Nanobody mutations against a Pirellulaceae DUF309 protein

This site on a DUF309 domain-containing protein from Pirellulaceae mixes two kinds of chemistry. Its loops and helices present nonpolar side chains alongside lysine, arginine, histidine and backbone polar groups. A binder has to cover the greasy surface without leaving buried charges or hydrogen-bonding groups unpaired.

Target sequence: MAEDTARYEPALPFPPYAYVPGLFSRPEAAFEGNTPEQSFRYGVDLFNHGFYWEAHEAWESAWIAHGRAGEQADLLKGLIHLAACGVKARQRSLHGIEAHAGKAIVLFENVGEDLGMTSLRSLTEQVKKVRETPSRYLRELQENVVIVFDFRIELSRG

Starting nanobody: EVQLVESGGGLVQTGGSLRLSCTASGSTVRLDTMGWYRQVPGTQYELVAGITSEGSTVYEDSVKGRFTISRDNAKNTLYLQMNSLKPEDTGMYYCAGFSDELFTTSWGQGTQVTVSS

A model of the two together, with the target as the first chain:
């Protein structure tokens, strides 16, 4: 219970609300990590707390910094799609949830290692459940931050 | 690329009505979530009304019961029916559409609505 509020980058503040394109007010400028590793970890914090658009941006920044190639880049691209899945859930798009979850699964399965995750295999199994029954992840339209997923991304202790 | 063109703005008396339209063209890319925004003086754009591809809607509190958002997916057109208009509804109204394929939002150029007393 208390661990679900834990953050890997506690010095990086969250935005005042989670942006959902086309449905709610436009966000203020997002915070940026100083390094790809910080952006990766900040993206995990954002995702775990329902800031899916912002997680997508943080992970895209890290993905670009890794040259868009290699296993770390593939992991990040999969995470970008998982964040997009959260945005689509907030937009109540069943097709969008299913499509992005599917892309995330393919990318995660191409990665042979956990790459700092406690278990990429366990995360992948959760995303398969999202793809199989996307209607379970729809939420009522609201401006408040909403945590869509019943799982968290867990990073290994170093 | 998706292009959005608004129409239907104009000058109207308090208590009057206007119907805004926004047509998407220039691409086969389907728009998912769409919305109407207006520019609040001295600040960023504020959502007036939004609509999902499945027809669920949200409205700013100040327009509930007076404005109705709708869409016609066959025509790639978004509508805003504005009834019981008040001077405080005056502003530049912008259409926005989210493209899931591009993972971006497209914006129109805006249409002016002026409500006189």
């Amino acid at each position: 219970m208390a661990e679900d509020t834990a953050r890997y980058e506690p010095a990086l503040p969250f935005p005042p609300y989670a942006y959902v394109p086309g449905l709610f007010s436009r966000p203020e400028a997002a915070f940026e990590g100083n390094t790809p590793e910080q952006s990766f970890r900040y993206g995990v914090d954002l995702f775990n707390h329902g800031f899916y658009w912002e997680a997508h941006e943080a992970w895209e920044s890290a993905w670009i910094a890794h040259g868009r190639a290699g296993e770390q880049a593939d992991l990040l691209k999969g995470l970008i799609h998982l964040a997009a899945c959260g945005v689509k859930a907030r937009q109540r798009s069943l097709h969008g949830i299913e499509a992005h979850a599917g892309k995330a699964i393919v990318l995660f399965e191409n990665v042979g290692e956990d790459l700092g995750m406690t278990s990429l295999r366990s995360l992948t199994e959760q995303v398969k459940k999202v793809r199989e029954t996307p209607s379970r992840y729809l939420r009522e339209l609201q401006e408040n931050v909403v945590i869509v997923f019943d799982f968290r991304i867990e990073l290994s202790r170093g | 690329e998706v292009q959005l063109v608004e129409s239907g703005g104009g000058l109207v008396q308090t208590g009057g009505s206007l119907r805004l339209s926004c047509t998407a063209s220039g691409s086969t890319v389907r728009l998912d979530t769409m919305g109407w925004y207006r520019q609040v003086p001295g600040t960023q754009y504020e959502l007036v009304a939004g609509i999902t591809s499945e027809g669920s809607t949200v409205y700013e509190d100040s327009v509930k019961g007076r404005f109705t958002i709708s869409r016609d997916n066959a025509k790639n057109t978004l509508y805003l029916q504005m009834n019981s208009l008040k001077p405080e509804d005056t502003g530049m109204y912008y259409c926005a559409g989210f493209s899931d394929e591009l993972f971006t939002t497209s914006w129109g150029q805006g249409t002016q609505v002026t409500v006189s007393s």

Every structure here is computed, and calculation rather than experiment decides whether a mutation strengthens binding, weakens it or leaves it alone. Each mutant is built on and compared with the template, the best design up to that point. Numbering runs sequentially along each chain, not by an antibody scheme, and all mutations are in the binder.

1. T52S/V58T comes out behind in the prediction. In the template, both CDR2 residues rest on target L141, and T52 also meets target L23. The more polar replacements only graze the target, S52 at F24 and T58 at L23 and F24. The binder shifts, and its T33 loses target L23 and Q91. Thinner nonpolar packing is a plausible cause, though neither mutation can be singled out.

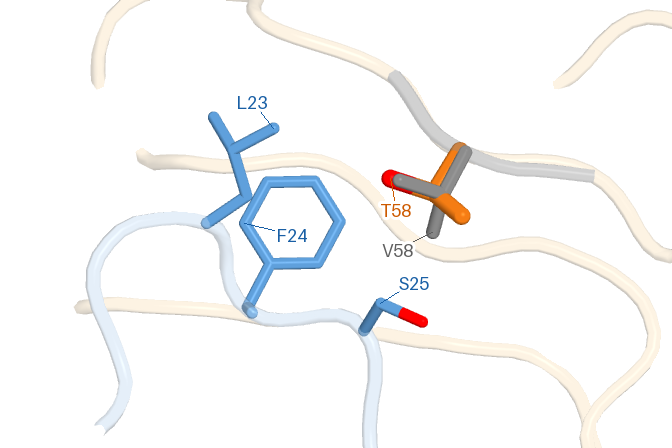
V58T near target L23, F24 and S25, with the old binder laid onto the new pose, the old side chain gray, the new one orange and target residues blue. These views use one predicted model apiece and draw its polar contacts as dashes; some don't hold up in repeat predictions, and the text doesn't count them.

2. With G35Q/F103K, the modelled interface deteriorates sharply. G35 in CDR1 just brushes target G22, while F103 in CDR3 sits among target W53, H56, A84, V87 and H100. The mutant cannot be placed reliably. Lysine probably suits that aromatic and aliphatic pocket poorly, and glutamine may need more room than position 35 offers.

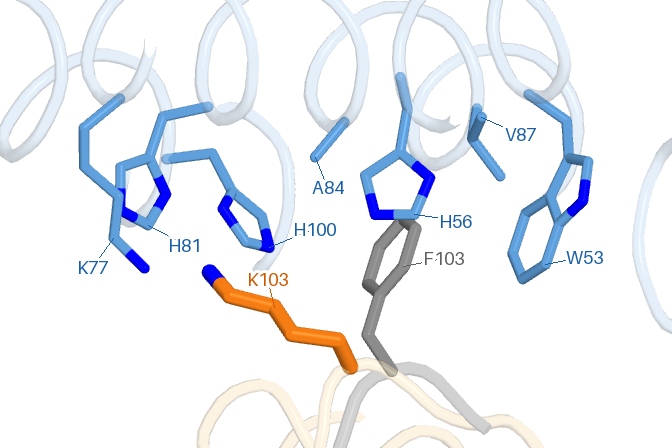
F103K with target residues including W53, H56, A84, V87 and H100.

3. T33S/D100E is expected to hurt badly. T33 in CDR1 lies against target G22, L23 and Q91, hydrogen-bonding to the last. D100 in CDR3 forms a salt bridge with target K88 and a hydrogen bond with target H100. Although both mutations are conservative, no dependable binding arrangement emerges, suggesting that the threonine methyl, the shorter acid or both matter.

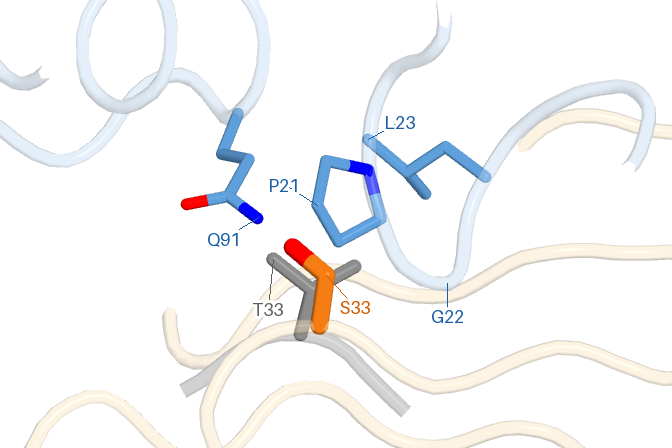
T33S beside target P21, G22, L23 and Q91.

4. G35R/F98W falls far behind in the prediction. The template's F98, in CDR3, leans on target P21 and Q91, and its G35 lies near the same proline-bearing loop. Enlarging both may crowd that loop, but the mutant's placement is too uncertain to show this.

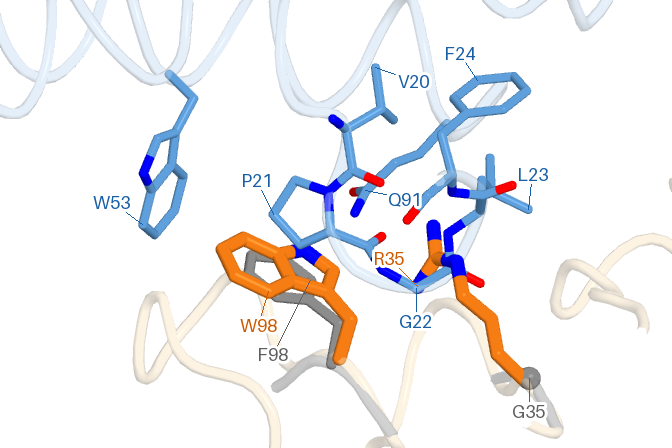
G35R/F98W laid onto the earlier pose, with target V20 to F24, W53 and Q91.

5. S56R makes the modelled interface deteriorate. The CDR2 serine sits against target L141, whereas arginine only skims target Q91 and R92. Binder T52 also loses target L141, although binder F98 gains target W53. The long side chain seems to give up packing without finding a partner.

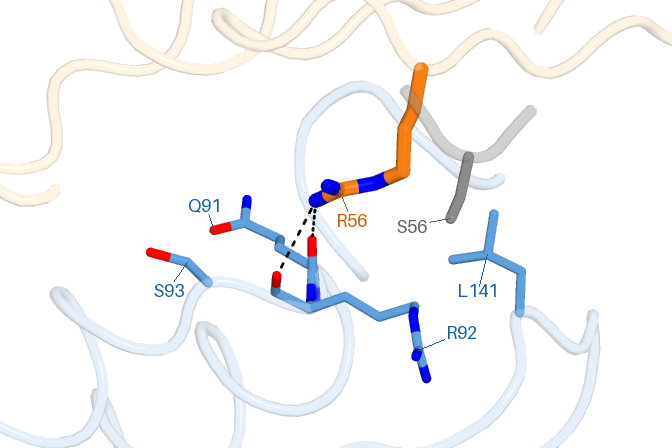
S56R near target Q91, R92, S93 and L141.

6. For D100Y/F103G, the prediction is a large step back. The mutations remove the acid paired with target K88 and the ring lodged against target A84, V87 and their neighbours. No trustworthy pose remains, and either loss could be responsible.

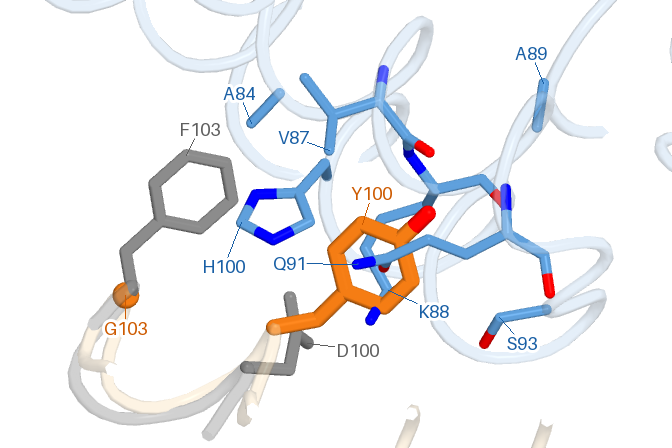
D100Y/F103G laid onto the earlier pose, with target residues including A84, V87, K88 and H100.

7. E54D comes out ahead in the prediction. The CDR2 glutamate hovers at the edge of target R92, S93 and L94, but aspartate makes a salt bridge with R92. The charge is unchanged, so the shorter side chain presumably positions it better. Binder S56 also gains a hydrogen bond to target R92, while binder T33 loses its bond to target Q91 and binder V58 leaves target L141. E54D joins the template.

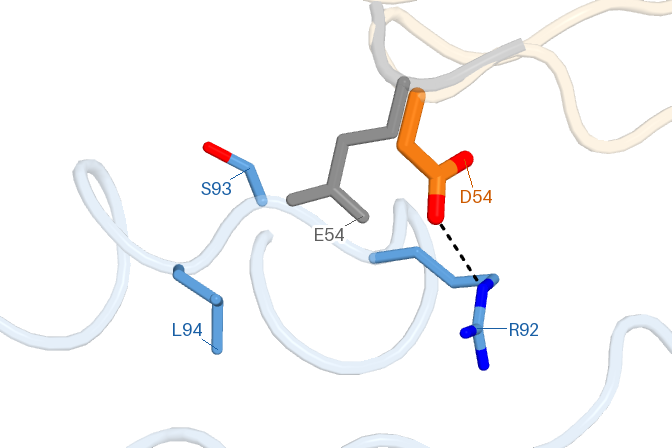
E54D beside target R92, S93 and L94.

8. S56D/D100G is expected to hurt considerably. D56 trades the serine's hydrogen bond to target R92 for a salt bridge, but binder D54 loses its own, so the pairing merely moves. G100 gives up the aspartate's links to target K88 and H100, and binder F103 slips off target H100 as well. The relocated bridge apparently cannot offset these losses.

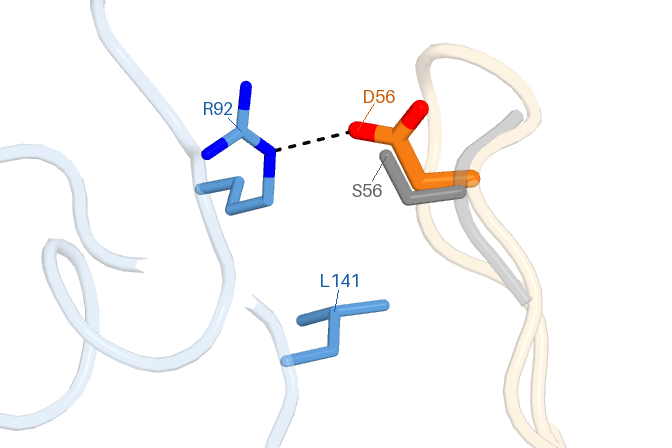
S56D with target R92 and L141.

9. S56K/T57A leaves the prediction about level. K56 keeps contact with target L141 and lies along target R92, but loses the serine's hydrogen bond and brings like charges together. These effects may cancel. Position 57 hardly reaches target L141 in either form. Neither mutation is kept.

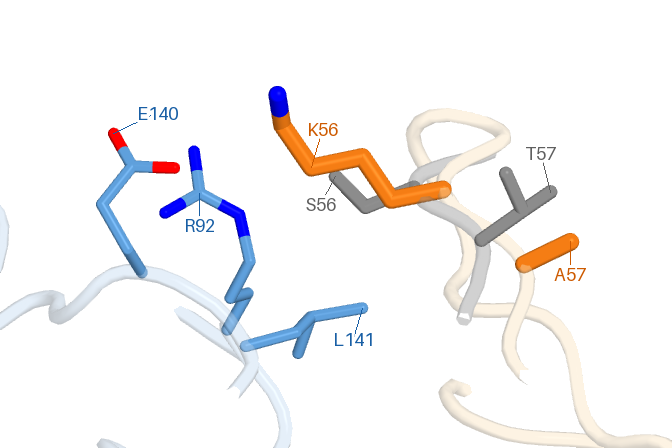
S56K/T57A near target R92, E140 and L141.

10. With E101G/T104G, the modelled interface improves. Neither CDR3 residue has a lasting target contact beforehand, and afterwards G101 only brushes target H100. Binder framework residues Y37 and L47 settle onto target G22, and binder V58 regains target L141. Binder D100, however, loses its salt bridge to target K88 and its side-chain hydrogen bond to target H100. Contacts at the mutated positions do not explain the gain; a more flexible loop may let the binder seat better. Both glycines enter the template.

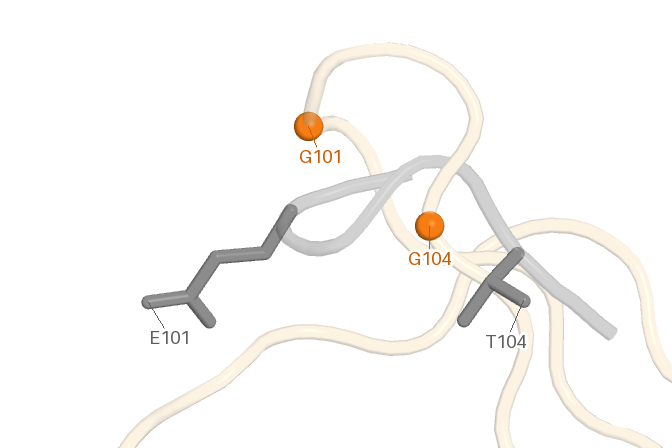
E101G/T104G, with no target residue close enough to draw.

11. T33H/D100T lands far behind in the prediction. In this template, T33 fits against target G22 and Q91, and D100 hydrogen-bonds to target H95 and, through its backbone, to target H100. The mutant has no credible pose. Histidine may be too bulky, or threonine a poor substitute for the acid.

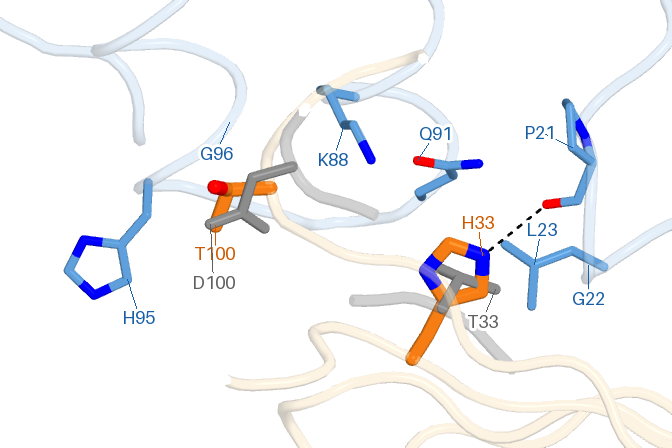
T33H/D100T with target residues including G22, K88, Q91 and H95.

12. T52A/V58T is expected to help. A52 keeps target L23 while releasing target Q91 and L141. T58 retains the valine's contact with target L141, adds target F24 and hydrogen-bonds to the backbone of target L23. Binder S53 now pairs backbone to backbone with target Q91 and touches target S93, perhaps because alanine allows a closer approach. V58T also appears in mutant 1, so the different result may reflect alanine versus serine, the changed template or both. The pair is carried forward.

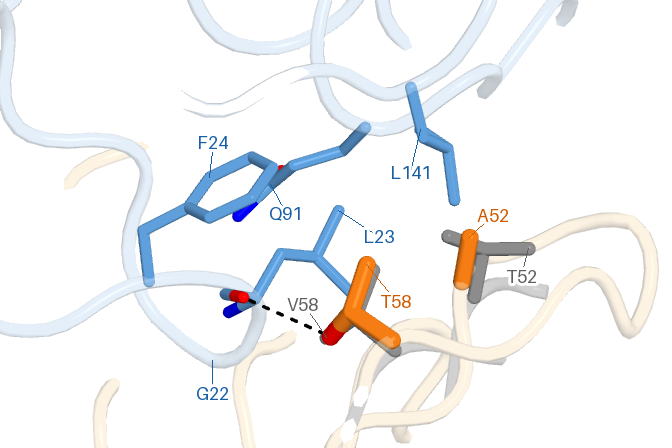
T52A/V58T with target G22, L23, F24, Q91 and L141.

13. S56R/F98W makes little difference to the modelled interface. W98 covers target P21 and G22 just as phenylalanine does. R56 exchanges contact with target L141 for a salt bridge to target E140 and a place against the like-charged target R92. Tolerance of tryptophan here casts suspicion on G35R in mutant 4, although the templates differ. The template stays as it is.

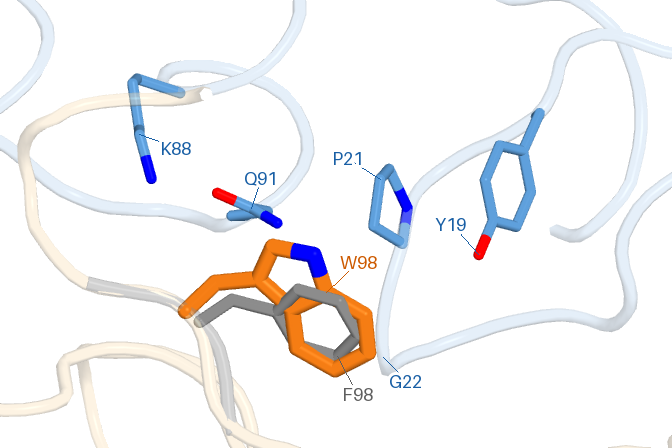
F98W among target Y19, P21, G22, K88 and Q91.

14. S56R alone comes out roughly even in the prediction, implying that F98W is close to neutral too. The arginine again bridges to target E140, a gain probably offset by leaving target L141 and approaching the positive target R92. That bridge is absent in mutant 5, which may explain why the same mutation is predicted to hurt there. Serine stays.

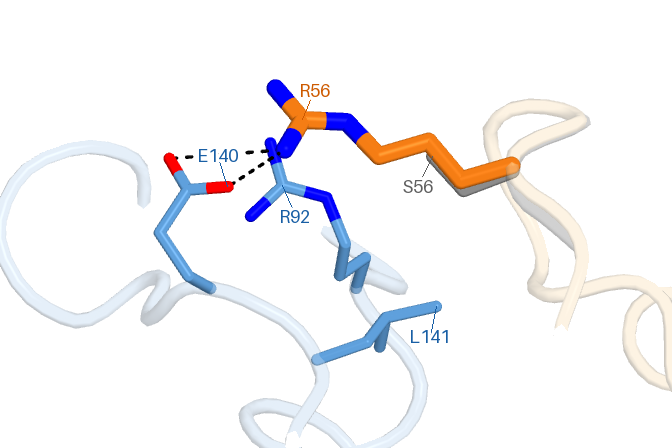
S56R beside target R92, E140 and L141.

15. Under F98D/F103Q, the modelled interface deteriorates severely. The template's F98 covers target P21 and G22, and its F103 covers target H56 and I80. Without them the binder adopts a different pose, in which D98 pairs with target K88 and hydrogen-bonds to target S93 and H95, while Q103 makes only glancing contacts. The new polar bonds seem a poor exchange for two packed rings.

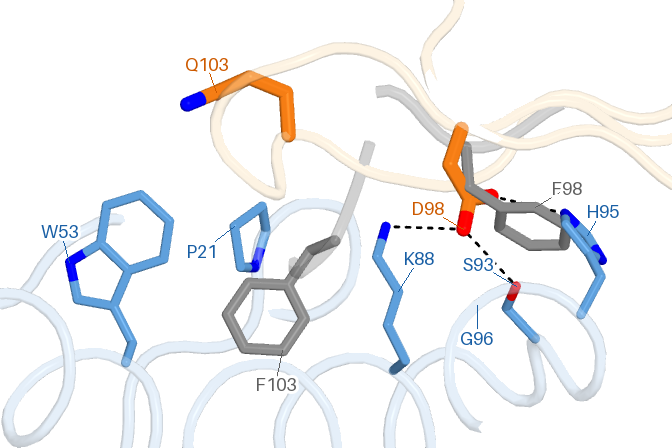
F98D/F103Q, with the old binder laid onto the new pose and target residues including P21, K88, S93 and H95.

The best design is mutant 12, which carries T52A/E54D/V58T/E101G/T104G. It comes out far ahead of the starting nanobody in the prediction, with a confidently modelled interface.

Final sequence: EVQLVESGGGLVQTGGSLRLSCTASGSTVRLDTMGWYRQVPGTQYELVAGIASDGSTTYEDSVKGRFTISRDNAKNTLYLQMNSLKPEDTGMYYCAGFSDGLFGTSWGQGTQVTVSS

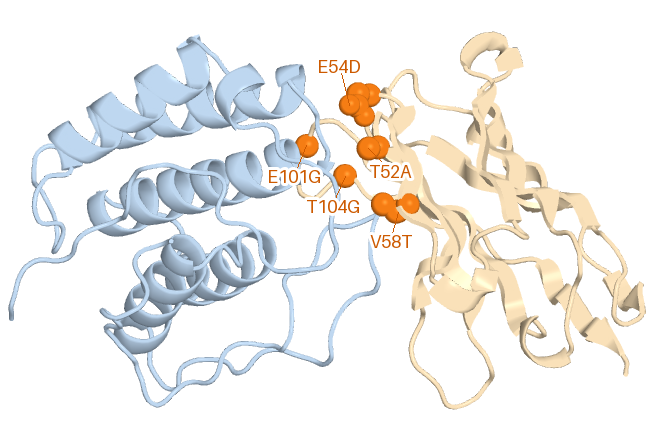
The whole final complex, with the target pale blue, the binder pale orange and side chains that differ from the start as orange spheres.

The predictions favor a binder that fits closely around the target loop from P21 to S25, using T33, Y37, L47, A52, T58 and F98. In CDR2 they favor a small nonpolar residue at 52 together with a threonine at 58 that bonds to target backbone, and a short acid at 54 facing target R92. Binder D32 supplies the acid for target K88. In CDR3 they favor an aromatic ring at 98, phenylalanine at 103 against the target's helices, and the glycine pair at 101 and 104.

Position 56 tolerates a basic residue in some templates, with no predicted benefit over serine. Every mutant that alters binder T33, G35, D100 or F103 falls far behind in the prediction. None of these positions is changed alone, so their individual weights are uncertain, but the predictions favor keeping all four, and especially avoiding bulk at 35 or loss of the ring at 103.